Nanobody variants against a bacterial 3-methyladenine DNA glycosylase

Our target is a 3-methyladenine DNA glycosylase from Pseudomonadota: MALRSFTDIITETAALKGGMDAINARLITPKTPDEIRKIPSDRWLSAMTMCVFQAGFSWKVIENKWPNFETAYDGFDIGRWSMMHDEDIDRLMATDGLVAHAPKIRSVGPNAHFLCQIEEDHGTVGAWFADWQIADYCDNLRIVQKGGSRLGGKTGQMFLRRMGVDTLVFSNDVIKALGREGVVSKMPSSGKDFTSVQDAINQWHGETGRPLTQISQILALSVG

Our starting binder is a nanobody: QLQLQESGPGLVKPSETLSLTCTVSGGPVLSEYVFVGWIRQPPGKGLEWIGDIGYEGLTVYNPSLENRVTISVDTSKNQFSLKLSSVTAADTAVYYCARAEQNEIGRIESEVRGQGTLVTVSS

The structures and changes in binding we discuss are all computed, not measured. Residues are numbered sequentially along each chain, without an antibody numbering scheme.

Let's look at the site. At its center is a target loop carrying Gly56, Phe57 and Ser58, followed by Trp59 and Val61 in a helix. The binder gathers around the target's Phe57 with Phe35 from CDR1 and Asp52, Leu58 and Val60 from CDR2, while its Glu32, Tyr55 and Gln102 hydrogen-bond to the backbone of this stretch. Elsewhere, binder Glu56 forms salt bridges with target Lys104 and Arg150, and binder Tyr33 rests against target Lys154. We compare each variant with the parent sequence, meaning the best design up to that point.

Variant 1. L58F, in CDR2, is predicted to be unfavorable for binding. The binder's leucine nestles among target Phe57, Val99, His101 and Lys104, and with phenylalanine the binder cannot be placed reliably. Both side chains are hydrophobic, so the likely difficulty is fitting a larger, rigid ring into that space. We keep Leu58.

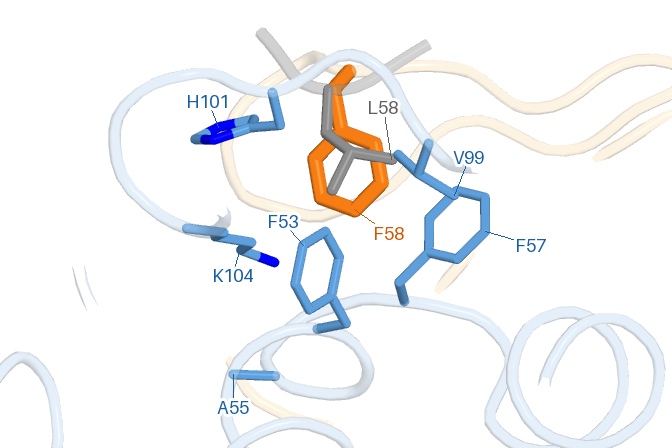
L58F near target Phe57, Val99, His101 and Lys104, with the old side chain in gray, the new one in orange and target residues in blue. Throughout, dashed lines are the polar contacts of just the one model drawn; the description keeps to bonds found in a majority of the models.

Variant 2. With V60R, also in CDR2, the binder's predicted hold on the target is weaker. Binder Val60 lies against target Phe57 and Val61, a nonpolar patch that plausibly suits a compact hydrocarbon better than a long, charged arginine. The variant's position on the target is uncertain, so that remains an inference. Val60 stays.

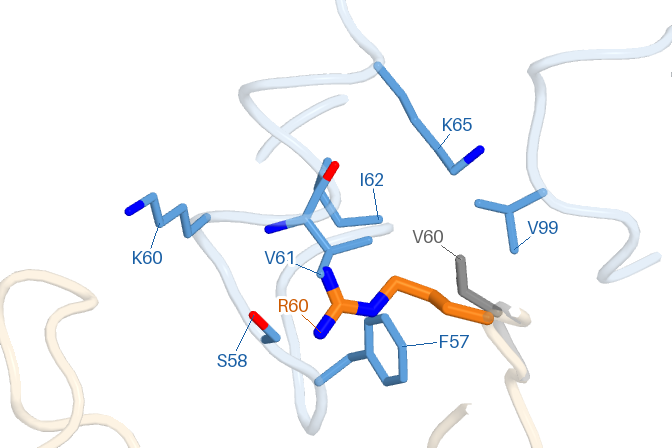
V60R, overlaid on the parent's pose, with target Phe57, Lys60, Val61 and Lys65.

Variant 3. The Q102R variant's computed affinity appears lower than that of the parent sequence. Gln102, in the binder's CDR3, hydrogen-bonds to the backbone of target Phe57 and Trp59 and leans against that tryptophan. An amide can both donate and accept hydrogen bonds, whereas arginine's longer side chain only donates, so it may fail to match this backbone. We have no dependable structure to check that against, and we retain Gln102.

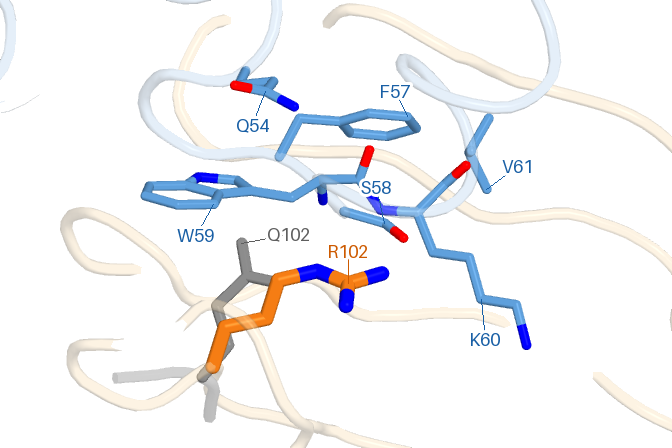
Q102R, overlaid on the parent's pose, with target Phe57, Ser58 and Trp59.

Variant 4. V60Y comes out as unfavorable in the binding prediction. You might imagine tyrosine stacking on target Phe57, which the binder's valine already touches, but no clear binding arrangement emerges. Tyrosine and arginine are both much larger than valine, which suggests limited room here. The parent sequence is unchanged.

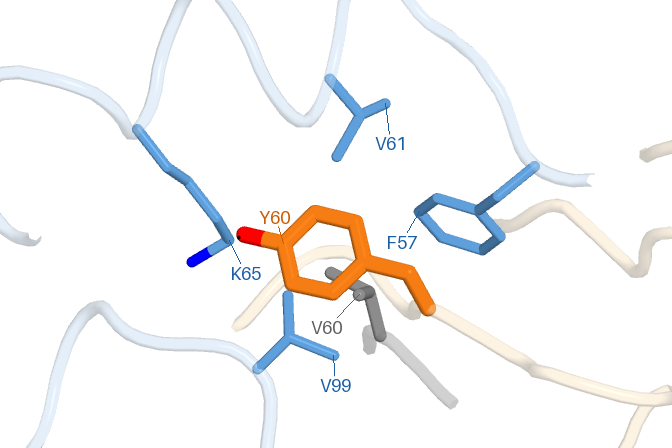
V60Y with target Phe57, Val61, Lys65 and Val99.

Variant 5. In the I105E variant, the modelled hold on the target is far stronger. The binder's isoleucine, in CDR3, only grazes target Trp59, and so does the glutamate, so these contacts do not explain the gain. Perhaps a position at the rim of the interface is better served by a side chain that is comfortable in water. I105E joins the parent sequence.

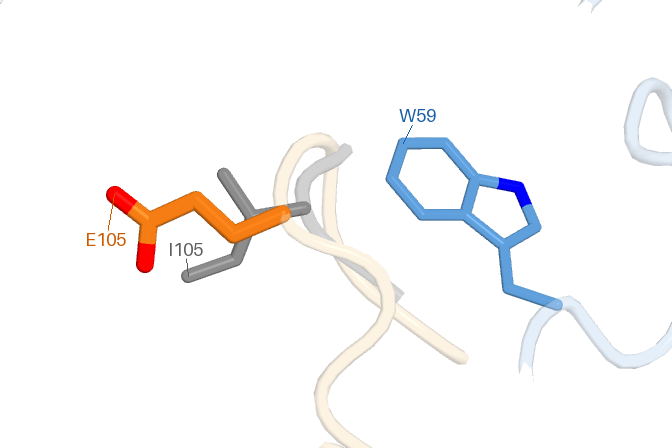
I105E with target Trp59.

Variant 6. Compared with this new parent, V60E has a much lower predicted affinity. Binder Val60 now touches target Lys65 and Val99 as well as Phe57 and Val61. Glutamate could in principle pair with the lysine, but the variant has no well-defined placement. The cost of stripping water from a carboxylate among mostly nonpolar neighbors probably outweighs any attraction. We stay with valine.

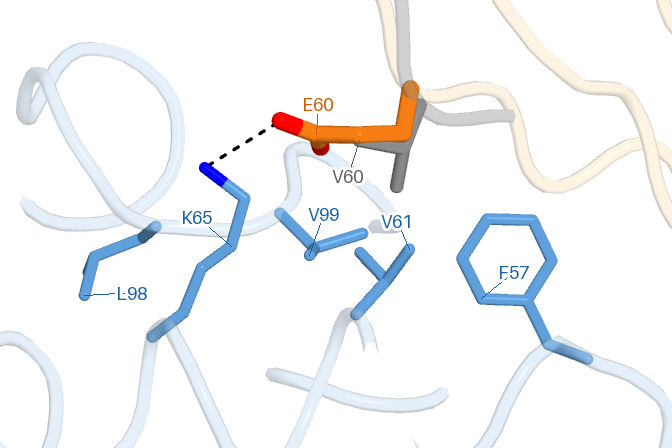
V60E with target Phe57, Val61, Lys65, Leu98 and Val99.

Variant 7. V60D is computed to be strongly unfavorable for binding. Aspartate is closer to valine in size, yet again we lose a reliable picture of the complex, so bulk alone is unlikely to be the explanation. Taken with arginine, tyrosine and glutamate, it suggests that the patch around target Phe57 and Val61 prefers a partner both small and nonpolar. Binder Val60 remains.

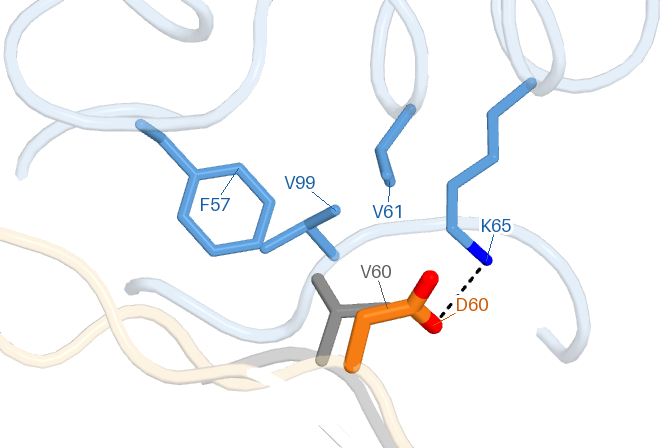
V60D with target Phe57, Val61, Lys65 and Val99.

Variant 8. With F35T, in CDR1, the binder's expected grip is far weaker. Its phenylalanine lies against target Phe57 and Ser58, and a short, polar threonine probably cannot cover the same surface. The ring may also support the binder's own loops, but the variant's structure is too uncertain to separate these ideas. We keep Phe35.

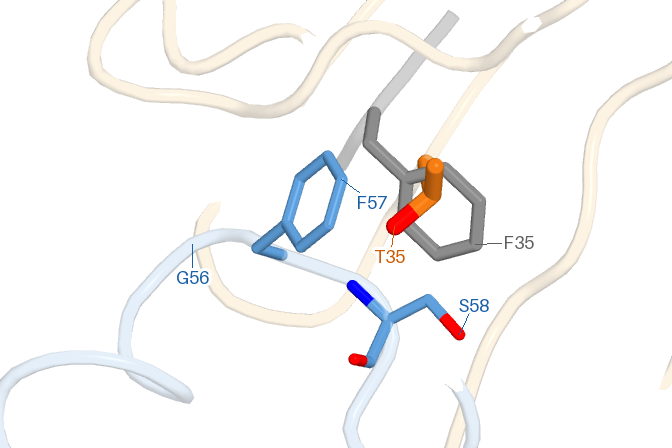
F35T with target Gly56, Phe57 and Ser58.

Variant 9. The G57S variant's predicted affinity appears higher than the parent's. Glycine and serine alike make only marginal contact with target His101, so the interface offers no clear reason. Serine restricts the backbone more than glycine does and might steady the binder's CDR2. We carry G57S forward alongside I105E.

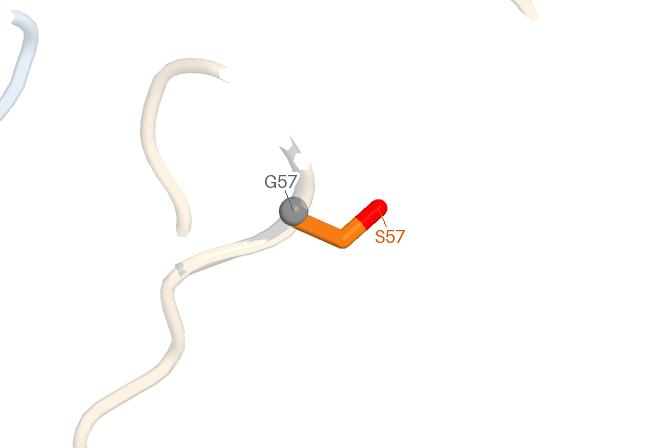
G57S, with no target residue close enough to be drawn.

Variant 10. G54Y, again in CDR2, is favorable for predicted binding. The binder's glycine scarcely reaches target Gly56 and Phe57, whereas tyrosine settles against both and against Ser58. The binder shifts, and its Glu56 gains a hydrogen bond and close contact with target His101. In exchange, binder Tyr33 loses a hydrogen bond to target Lys154, while binder Phe35 and Asp52 draw away from target Ser58 and Phe57, respectively. Covering the central loop with a broad ring seems to be worth those losses, and G54Y enters the parent sequence.

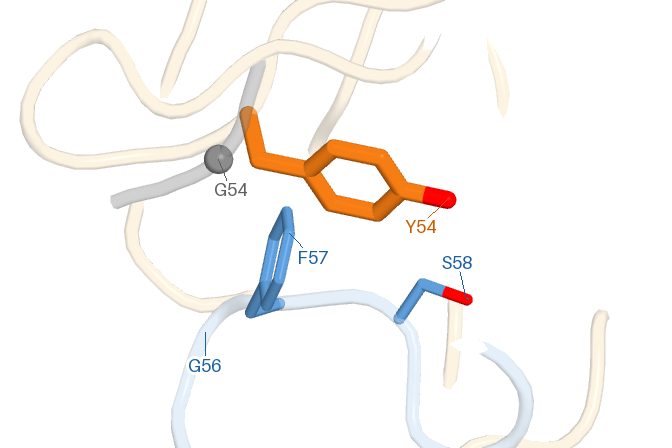
G54Y with target Gly56, Phe57 and Ser58.

Variant 11. In the E104D variant, the computed hold on the target is weaker. Glu104, in the binder's CDR3, rests against target Lys154 and Ser171. The shorter aspartate keeps those contacts and adds a salt bridge to Lys154, and binder Tyr33 regains its hydrogen bond to that lysine. The contacts therefore do not account for the result, and they remind us that an added salt bridge need not improve a design. Glu104 stays.

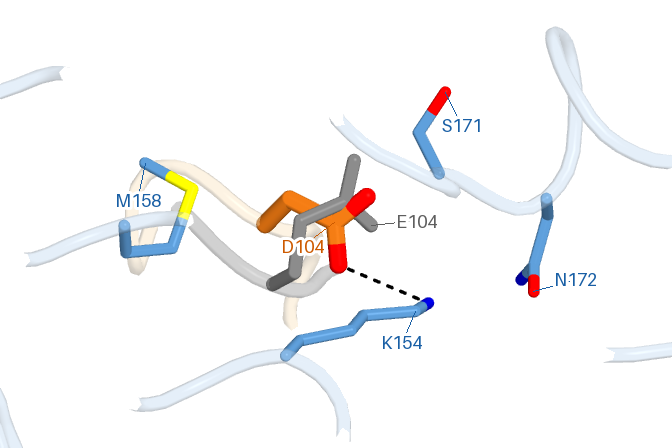
E104D with target Lys154, Met158, Ser171 and Asn172.

Variant 12. For L58I, modelled affinity looks far lower than that of the parent sequence. Isoleucine meets target Phe57, His101 and Lys104, just as leucine does, although binder Tyr54 loses its contact with target Gly56. That is a small visible change for so large a drop. Branching next to the backbone may alter how CDR2 sits, which, together with the phenylalanine result, points to a need for leucine's shape. We retain Leu58.

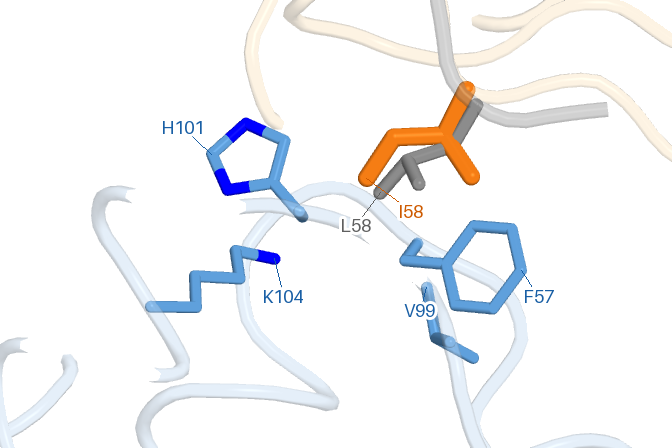
L58I with target Phe57, Val99, His101 and Lys104.

Variant 13. E56S is predicted to be highly unfavorable for binding. Binder Glu56 lies against target His101, hydrogen-bonds to it and forms a salt bridge with target Arg150. Serine trades all this for hydrogen bonds to the backbone of target Gly56. Binder Tyr55 also gains a backbone bond to that glycine, and binder Leu58 reaches target Val99, but binder Glu104 loses contact with target Lys154. The new interactions apparently cannot replace glutamate's reach and charge, so Glu56 remains.

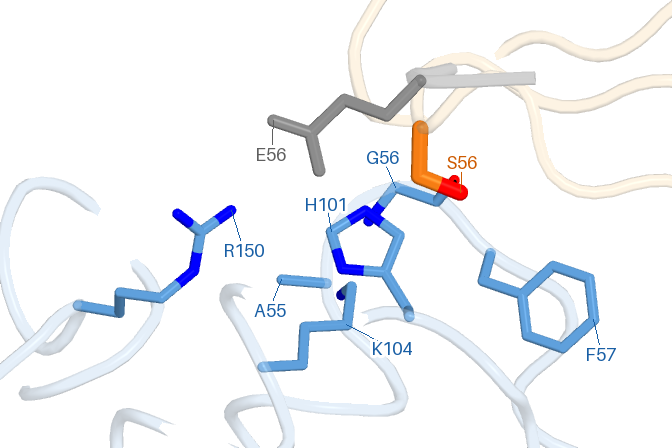
E56S with target Gly56, His101, Lys104 and Arg150.

Variant 14. With L58Y, the binder's predicted hold is much weaker. Where leucine fits against target Phe57, His101 and Lys104, tyrosine leaves us without a trustworthy arrangement of the complex. As with phenylalanine, an aromatic ring is probably a poor match for this space. The parent sequence stands.

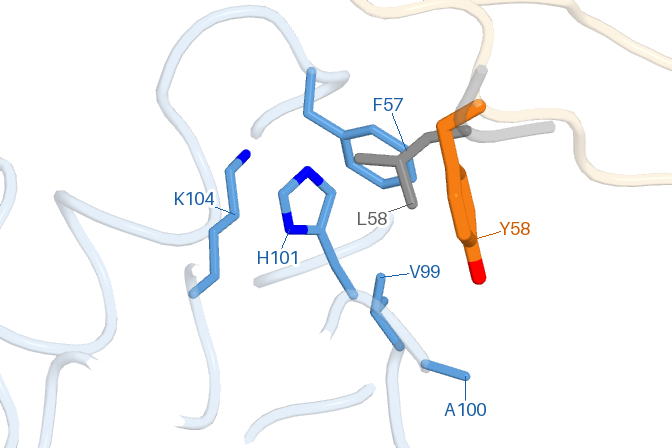
L58Y with target Phe57, Val99, His101 and Lys104.

The best design of the series is G54Y+G57S+I105E, with a confidently modelled interface and far better predicted binding than the start. Here is its sequence: QLQLQESGPGLVKPSETLSLTCTVSGGPVLSEYVFVGWIRQPPGKGLEWIGDIYYESLTVYNPSLENRVTISVDTSKNQFSLKLSSVTAADTAVYYCARAEQNEEGRIESEVRGQGTLVTVSS

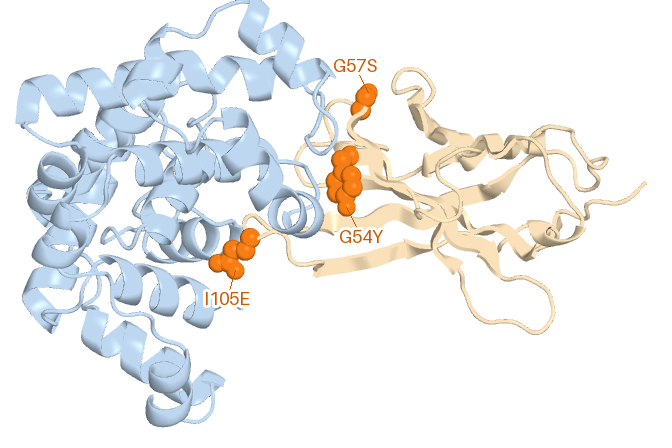
The whole final complex, with the target in pale blue, the binder in pale orange and the side chains of G54Y+G57S+I105E as orange spheres.

So what does this target want from a binder? The predictions favor a CDR2 fitted closely around the target's Phe57 loop. On the binder, that means an aromatic Tyr54 over the loop, leucine's particular shape at 58, a small nonpolar Val60, and a long, acidic Glu56 reaching target His101 and Arg150. Binder Tyr55 also touches the loop, though no variant tests it. Serine is preferred to glycine at binder position 57, and phenylalanine to threonine at 35, although the latter comparison precedes the shift in pose.

In CDR3, they favor the amide of Gln102 against the backbone of target Phe57, glutamate over aspartate at 104 beside target Lys154 and Ser171, and glutamate at 105, which in the final complex rests against target Trp59 and Met158. What they advise against in the binder is charge or bulk at 60, rings or isoleucine at 58, arginine at 102, and shortening the side chains at 35, 56 or 104, even when the shorter residue offers new contacts.